Scientist: Near the end of one helix in our target, the archaeal protein Pcc1, annotated as a transcription factor, sits a glycine, leaving the backbone bare.

The target sequence is: MKDAHIEIVYIHEKAKDIERLLRIEEDSSPFYKTKSQIKTEGNILKIEIESEDIPALRGSFNTFMNWLMAIEEGMKL

The starting nanobody, numbered sequentially along its chain, is: QVQLQESGGGLVQPGGSLRLSCAASGTSLSGNPTGWYRQAPGKERELVASIFRSGFVYYAESVEGRFTISRDNVKNTLYLQMNSLKPEDTAMYYCRDLLTGSWGQGTQVTVSS

In silico complex, binder last:
Amino acid sequence: MKDAHIEIVYIHEKAKDIERLLRIEEDSSPFYKTKSQIKTEGNILKIEIESEDIPALRGSFNTFMNWLMAIEEGMKL
Amino acid sequence: QVQLQESGGGLVQPGGSLRLSCAASGTSLSGNPTGWYRQAPGKERELVASIFRSGFVYYAESVEGRFTISRDNVKNTLYLQMNSLKPEDTAMYYCRDLLTGSWGQGTQVTVSS
């Protein structure tokens, strides 16, 4: 059994607000064949993505990165 | 293919109001974060307001309390209600899909007595 995971670490004073926006996007667009967790501790936002399917893992990673880019722009971070 | 079309610009006196519209095709404004930008002569394009799927809204300090961003999910249209307009609000206004990066063509707003 293969299993791969990615962790994205984003550090910002508004980490909690960013987490809230990301959770709403995640709830609205469930991932195919991946599990994800979003955690915030102080200024540190962590996104953990896990899958047995590498193409799905890549897709979820790209989706999270696109959401982060849109949040950075739309919140003027 | 994402296409964005702004309208509603024009000439208005200080203190007046305008409502800008942005009609979208090839994207869902109810799903993608979207925003209004403006560019005054000699200045860089700046974010004025944005709206997210959740309904979260951001406003630049210079327009907060005077401008309201909204969307009509049925018409797939983004709006910017601009009240208490000032000469400093004179600019070309653009809508943008923040997820795809696509821009509209712009609509001119001129605030002058």

How do they meet?

Colleague: Every structure and binding outcome here is a model prediction, not an experimental finding. The binder's Ser50 hydrogen-bonds to the backbone of that glycine, Gly74. Its CDR2 loop also covers target Leu21, Ile24 and Met75, while framework Tyr37 and CDR3 Arg96 hold target Glu73.

Scientist: Does predicted binding rise after p.Leu99Met in the binder's CDR3?

Colleague: No, it stays flat. Methionine lies against target Asn66 and Trp67 just as leucine does, so either greasy side chain seems adequate. The starting design remains the current lead.

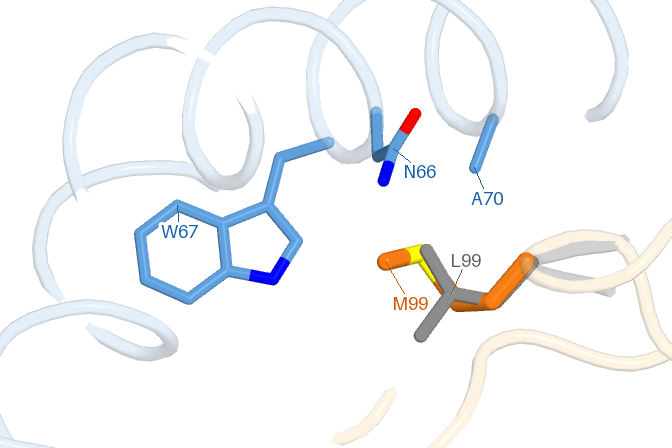
p.Leu99Met beside target Asn66, Trp67 and Ala70, with the old side chain gray, the new one orange and target residues blue. Dashes in these pictures mark polar contacts in a single prediction; a bond that most other predictions lack is treated as absent in the text.

Scientist: Suppose someone swapped in p.Ser54Leu, in CDR2. Would that be an upgrade?

Colleague: No, a predicted downgrade, so serine stays. Both residues touch target Ile24, and leucine finds no new partner. Perhaps this spot is too exposed to reward a hydrophobic group.

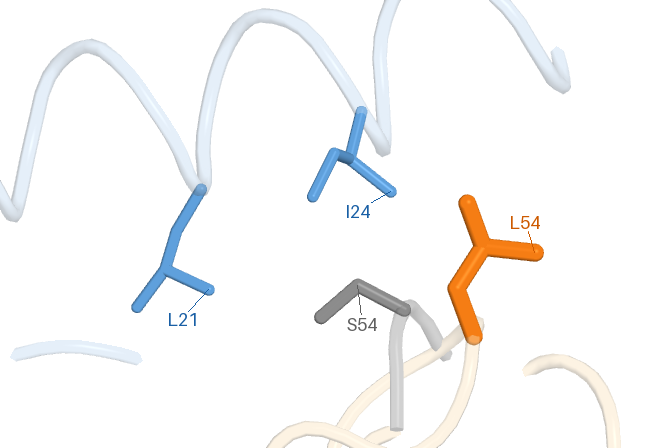
p.Ser54Leu near target Leu21 and Ile24.

Scientist: Is binding enhanced by p.Phe56Tyr, also in CDR2?

Colleague: Yes, enhanced in the prediction, and this becomes the current lead. Either ring rests on target Leu21 and Met75, so the contacts don't explain the gain. The hydroxyl may suit a partly exposed ring edge.

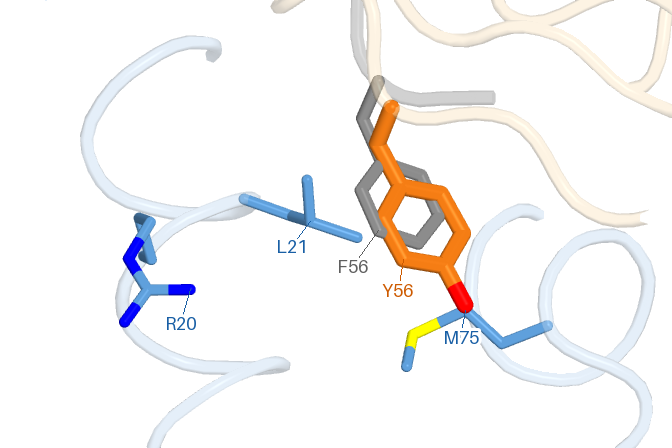
p.Phe56Tyr near target Arg20, Leu21 and Met75.

Scientist: Does binding rise after p.Thr34Met in CDR1, with p.Ser54Lys and p.Tyr58Leu in CDR2?

Colleague: Yes, it is predicted to rise, and all three carry forward. Lys54 keeps target Ile24 and adds a salt bridge to Asp27. Leu58 retains target Met75 but trades Lys76 for Leu77, a natural hydrophobic partner. Position 34 has no steady contact either way. Binder Pro33 and Leu47 gain target Ala70 and Leu77 respectively, while Phe52 and Tyr56 lose Met75. No single mutation can claim the credit.

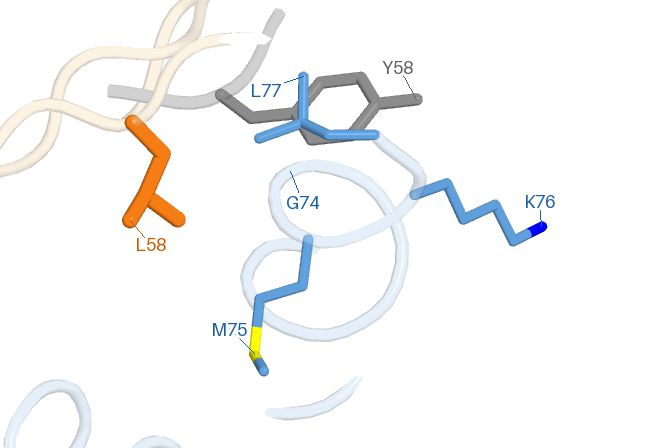
p.Tyr58Leu near target Gly74, Met75, Lys76 and Leu77.

Scientist: Suppose we then take p.Lys54Gln. An upgrade?

Colleague: No, more of a wash in the model, so lysine stays. Glutamine still touches target Ile24 but loses the bridge to Asp27, which suggests that charge pair contributes little.

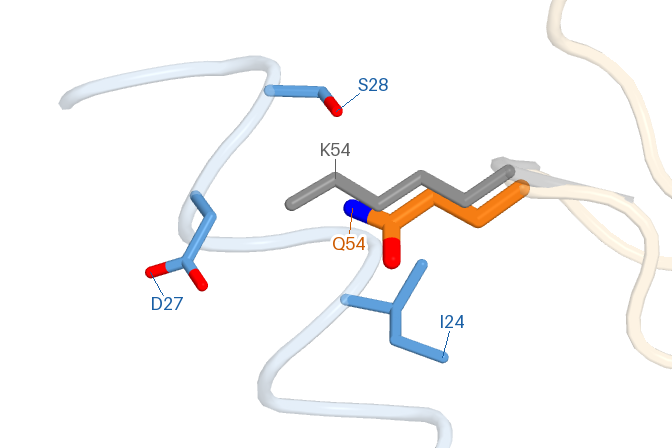
p.Lys54Gln near target Ile24, Asp27 and Ser28.

Scientist: Is binding enhanced by p.Ser50Asp, p.Phe52Asp and p.Tyr56Phe together in CDR2?

Colleague: No, the prediction is sharply diminished, with no reliable placement of the binder. In the current lead, Ser50 bonds to target Gly74, Phe52 covers Leu21, Ile71 and Gly74, and Tyr56 lies along Arg20 and Leu21. Burying two carboxylates on that largely nonpolar surface is probably costly, though this step can't apportion blame.

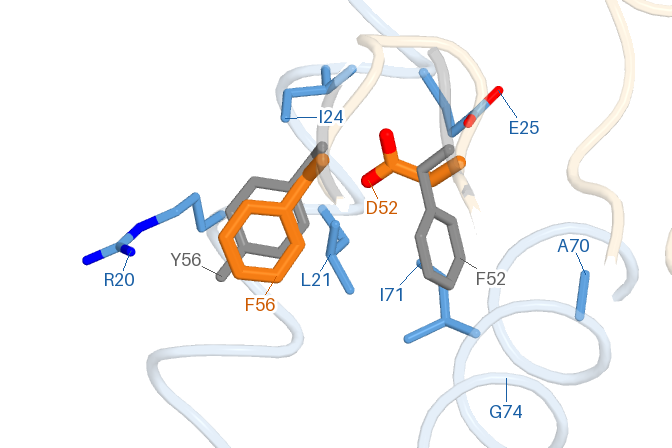
p.Phe52Asp and p.Tyr56Phe, laid onto the earlier design's pose, near target Arg20, Leu21, Ile71 and Gly74.

Scientist: Does binding rise after p.Ser50Trp alone?

Colleague: No, predicted binding falls steeply, and no trustworthy pose emerges. Serine fits snugly against target Gly74 and hydrogen-bonds to its backbone. An indole probably can't fit where the two proteins approach so closely. We keep the current lead.

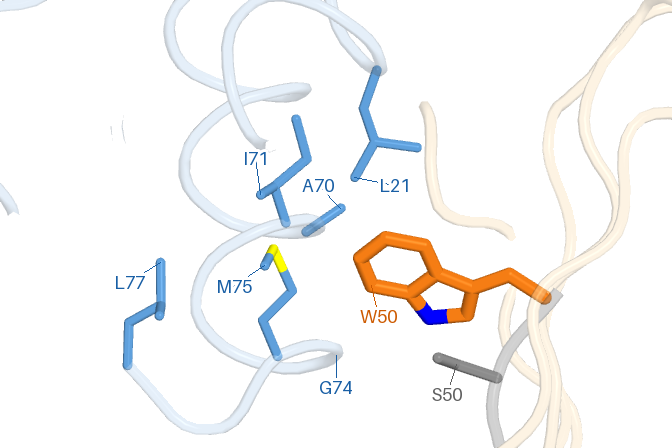
p.Ser50Trp near target Ala70, Ile71, Gly74 and Met75.

Scientist: Suppose someone combined p.Tyr56Pro and p.Tyr59Phe in CDR2 with p.Arg96Leu in CDR3. Would that be an upgrade?

Colleague: No, a severe predicted downgrade, with the docking left uncertain. The mutations remove the ring over target Arg20 and Leu21 and the salt bridge to Glu73, and proline may distort the loop. Binder Tyr59 only grazes target Leu77, making it the least likely culprit.

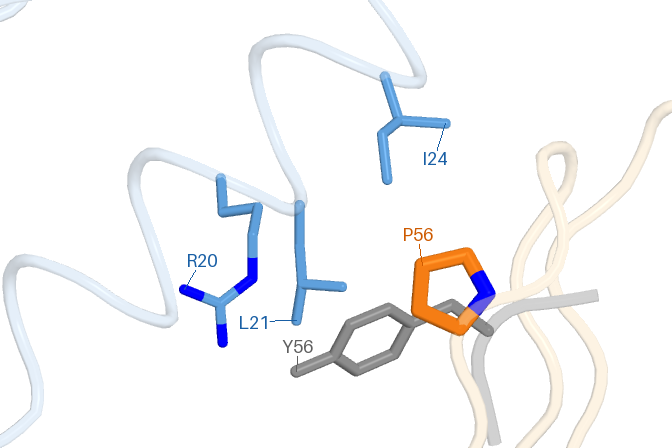
p.Tyr56Pro near target Arg20, Leu21 and Ile24.

Scientist: Is binding enhanced by p.Pro33Val in CDR1, with p.Ser50Ala and p.Arg53Thr in CDR2?

Colleague: No, greatly diminished in the model, which can't settle on a pose. In the current lead, Pro33 touches target Ala70, and Arg53 runs along Ile24, Glu25 and Ser28, salt-bridging Glu25. Alanine is small enough for position 50 but lacks the hydroxyl to bond with target Gly74. That may matter, but the three effects are entangled.

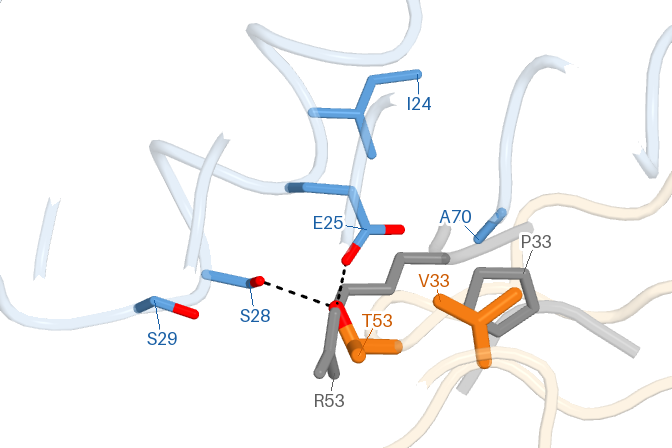
p.Arg53Thr and p.Pro33Val near target Ile24, Glu25, Ser28 and Ala70.

Scientist: Does binding rise after p.Arg53Phe, p.Tyr56Trp and p.Leu58Gln, all in CDR2?

Colleague: No, it is expected to fall a long way. Phe53 keeps arginine's neighbors without the bridge to target Glu25. Trp56 holds target Leu21 but exchanges Arg20 for Asp17 and Met75. Gln58 merely brushes target Lys14, Gly74, Met75 and Leu77, where leucine sits firmly on the last two. Binder Pro33 gains target Trp67, but that apparently can't compensate.

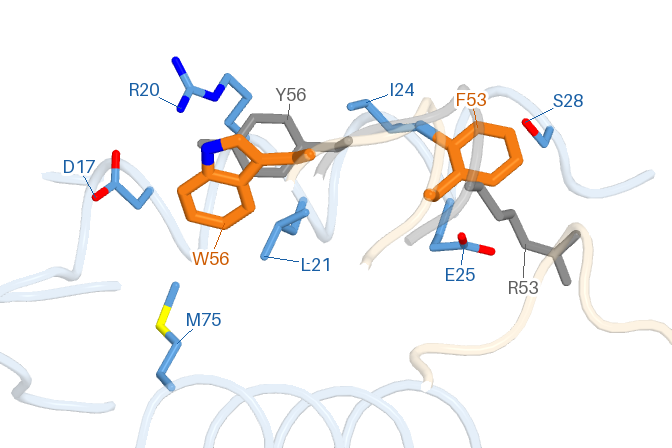
p.Arg53Phe and p.Tyr56Trp near target Asp17, Leu21, Ile24, Glu25 and Met75.

Scientist: Suppose we swap in three leucines, p.Pro33Leu, p.Tyr56Leu and p.Tyr59Leu. An upgrade?

Colleague: No, a large predicted downgrade. Leu33 adds target Ile71 to Ala70, and position 59 still just skims Leu77. Leu56, however, loses target Arg20 and hardly reaches Leu21. The missing ring is a plausible cause, though replacing proline could also reshape CDR1.

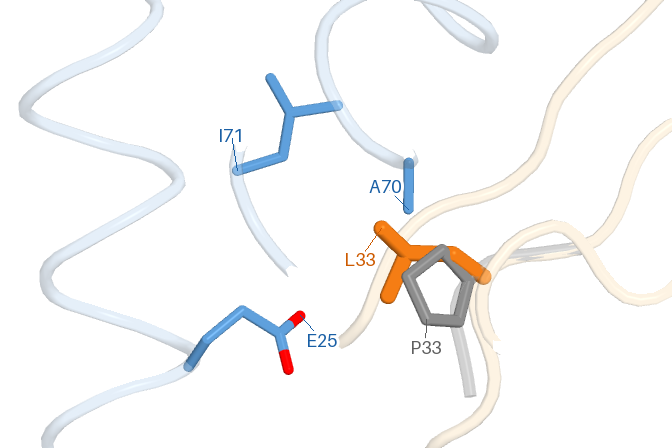
p.Pro33Leu near target Glu25, Ala70 and Ile71.

Scientist: Is binding enhanced by p.Tyr59Lys alone?

Colleague: No, essentially unaltered in the prediction, so tyrosine stays. Both side chains only graze target Leu77, consistent with a peripheral position. A backbone hydrogen bond appears between binder Arg53 and target Glu25, without evident benefit.

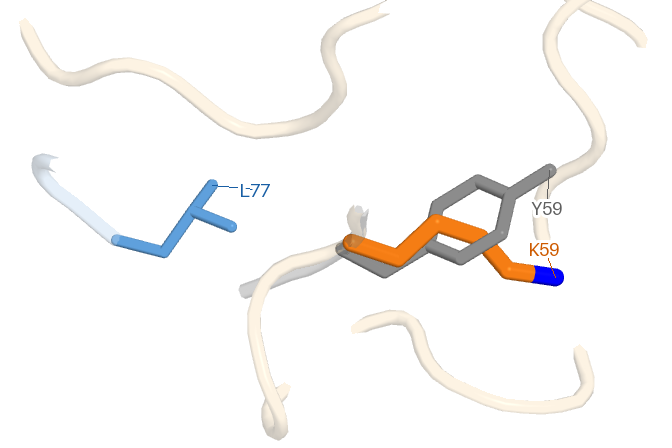
p.Tyr59Lys near target Leu77.

Scientist: Does binding rise after p.Ser28Thr in the binder's CDR1, with p.Arg53Ala and p.Gly55Asp in CDR2?

Colleague: Yes, it rises in the model, and this trio joins the current lead. Ala53 gives up target Ser28 and the salt bridge, but still touches Ile24 and Glu25 and makes a backbone hydrogen bond to Glu25. Binder positions 28 and 55 have no steady contact before or after, though they could influence loop shape. The bridge looks dispensable, but the source of the gain is unresolved.

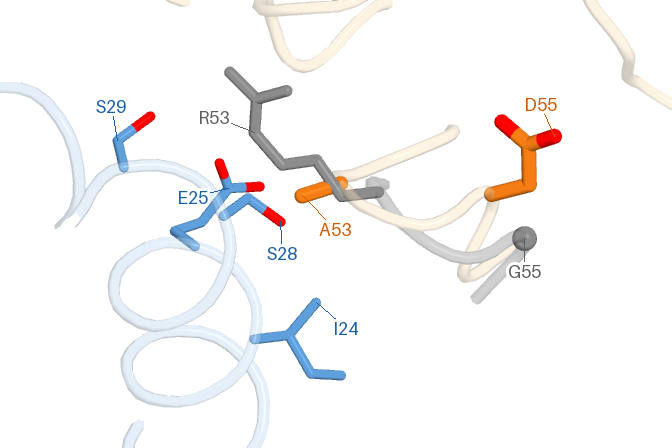
p.Arg53Ala and p.Gly55Asp near target Ile24, Glu25, Ser28 and Ser29.

Scientist: Suppose someone swapped in p.Leu98Arg, in CDR3. Would that be an upgrade?

Colleague: No, a major predicted downgrade, so leucine stays. Arginine keeps the contact with target Ala70, hydrogen-bonds to its backbone and salt-bridges Glu73. Binder Tyr37 and Leu47 also press on Glu73, and Pro33 reaches target Trp67. But Leu47 leaves target Gly74 and Lys76, and Ser50 loses its bond to Gly74. The new bonds seem to come at the price of the central fit.

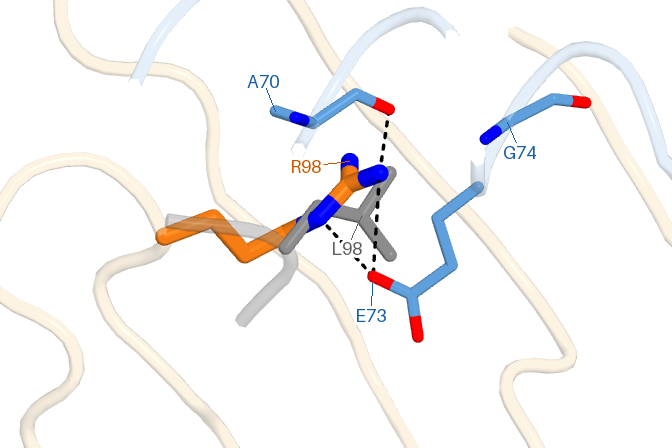
p.Leu98Arg near target Ala70, Glu73 and Gly74.

Scientist: Is binding enhanced by p.Ser50Leu, p.Lys54Ser and p.Tyr56Ile in CDR2?

Colleague: No, predicted binding is heavily diminished, and the binder has no dependable position. In the current lead, Lys54 touches target Ile24 and Tyr56 spans Arg20, Leu21 and Ile24. Serine at 54 is merely a return to the start, so I suspect the lost ring, or leucine crowding target Gly74 without a hydrogen bond.

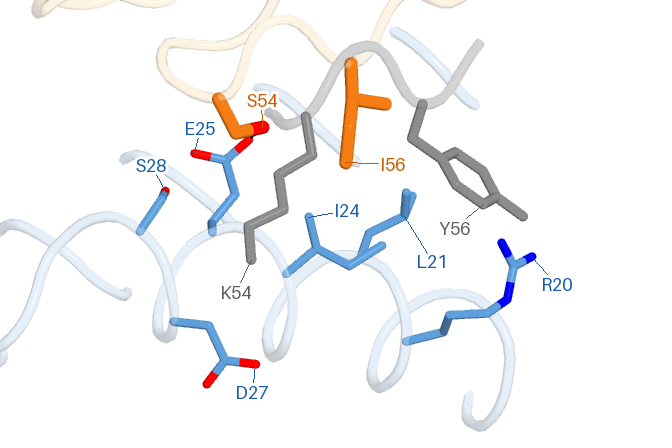
p.Tyr56Ile and p.Lys54Ser near target Arg20, Leu21, Ile24 and Asp27.

Scientist: Does binding rise after p.Pro33Val, p.Leu98Arg and p.Leu99Ala?

Colleague: No, the prediction falls drastically and offers no convincing complex. All three original residues touch target Ala70, with Leu99 also covering Asn66 and Trp67. Arg98 is already damaging alone, and shrinking its neighbor probably strips more cover from that helix.

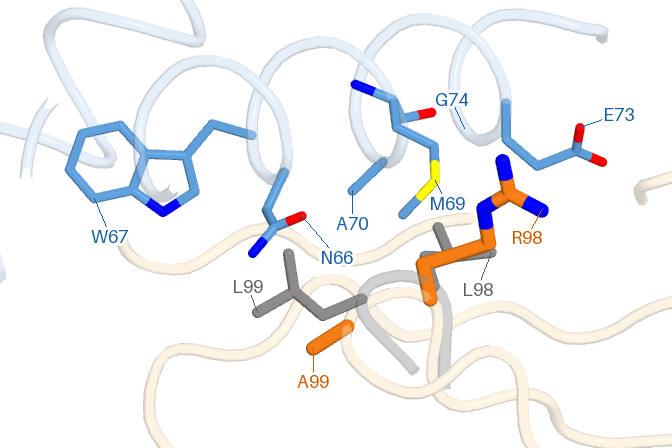
p.Leu98Arg and p.Leu99Ala, laid onto the earlier design's pose, near target Asn66, Trp67, Ala70 and Glu73.

Scientist: Suppose we take p.Ala53Ser. An upgrade?

Colleague: No, the model calls it a wash, and alanine stays. Serine keeps the backbone bond to target Glu25 and adds another hydrogen bond to it, but loses alanine's packing against Ile24 and Glu25. Binder Lys54 also leaves Ile24, while Arg96 settles against target Glu73. The gains and losses may cancel.

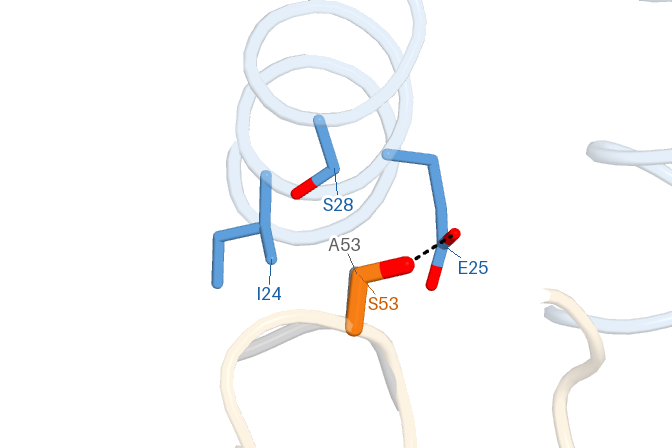
p.Ala53Ser near target Ile24, Glu25 and Ser28.

Scientist: Is binding enhanced by p.Ser50Gln, p.Tyr56Thr and p.Leu99Gly?

Colleague: No, strongly diminished in the prediction. Gln50 bonds to the backbone of target Ala70 instead of Gly74, Thr56 keeps only Leu21, and Gly99 trades its hydrophobic contacts for a backbone bond to Asn66. The binder seems to shift: Pro33 moves from target Ala70 to Glu25 and Trp67, Tyr37 leans on Glu73, and Leu47 loses Gly74 and Lys76.

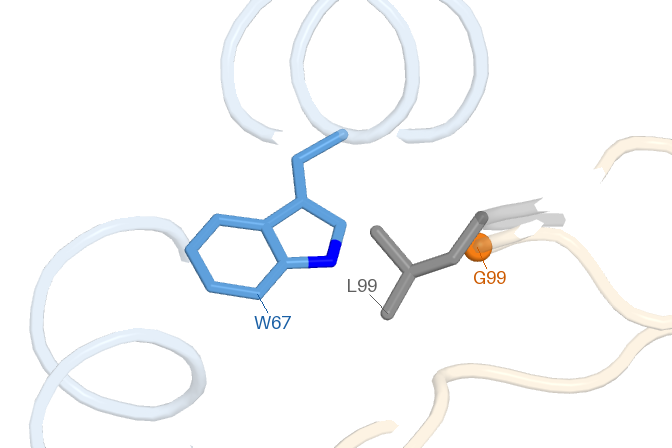
p.Leu99Gly near target Trp67, with the old binder laid onto the new pose.

Scientist: Does binding rise after p.Leu58His, p.Tyr59Met and p.Leu99Tyr?

Colleague: No, it is predicted to fall. His58 touches target Met75 instead of Leu77, and binder Met59 and Leu47 lose Leu77 too. Tyr99 keeps target Asn66 and Trp67 and hydrogen-bonds to Thr63, but drops Ala70. Binder Phe52 picks up Ala70 and Met75. Uncovering Leu77 may be the cost, though nothing isolates it.

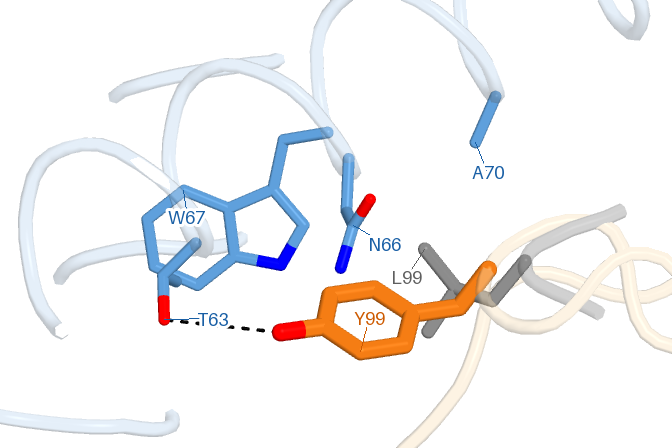
p.Leu99Tyr near target Thr63, Asn66, Trp67 and Ala70.

Scientist: Which design comes out best overall?

Colleague: The current lead, carrying p.Ser28Thr, p.Thr34Met, p.Arg53Ala, p.Ser54Lys, p.Gly55Asp, p.Phe56Tyr and p.Tyr58Leu. It is predicted to bind far better than the start, with a confidently modelled interface.

Its sequence is: QVQLQESGGGLVQPGGSLRLSCAASGTTLSGNPMGWYRQAPGKERELVASIFAKDYVLYAESVEGRFTISRDNVKNTLYLQMNSLKPEDTAMYYCRDLLTGSWGQGTQVTVSS

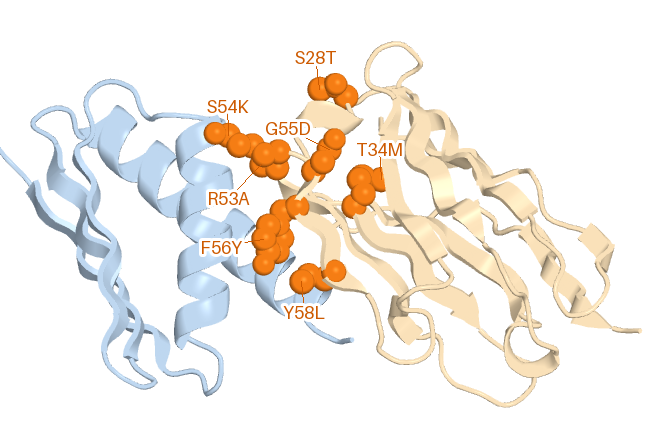
The whole final complex, with the target pale blue, the binder pale orange and side chains that differ from the start as orange spheres.

Scientist: So what does this target want from a binder?

Colleague: The predictions favor a close fit around target Gly74, with a small hydrogen-bonding serine at binder position 50 and hydrophobic Leu47 and Phe52 alongside. They favor tyrosine at 56 over target Arg20, Leu21 and Ile24, and leucine at 58 against Leu77. On the helix bearing target Trp67 and Ala70, they support Pro33, Leu98, and leucine or methionine at 99. Binder Tyr37 and Arg96 supply polar partners for target Glu73. Support for Pro33, Phe52, Leu58 and Arg96 comes from combined mutations, and Tyr37 and Leu47 are never varied.

The edges look more forgiving: alanine or serine at 53, lysine or glutamine at 54, tyrosine or lysine at 59. The predictions argue against bulk at 50, leucine at 54, arginine at 98 and probably losing the ring at 56. Above all, they disfavor gaining a salt bridge at the expense of the fit against target Gly74.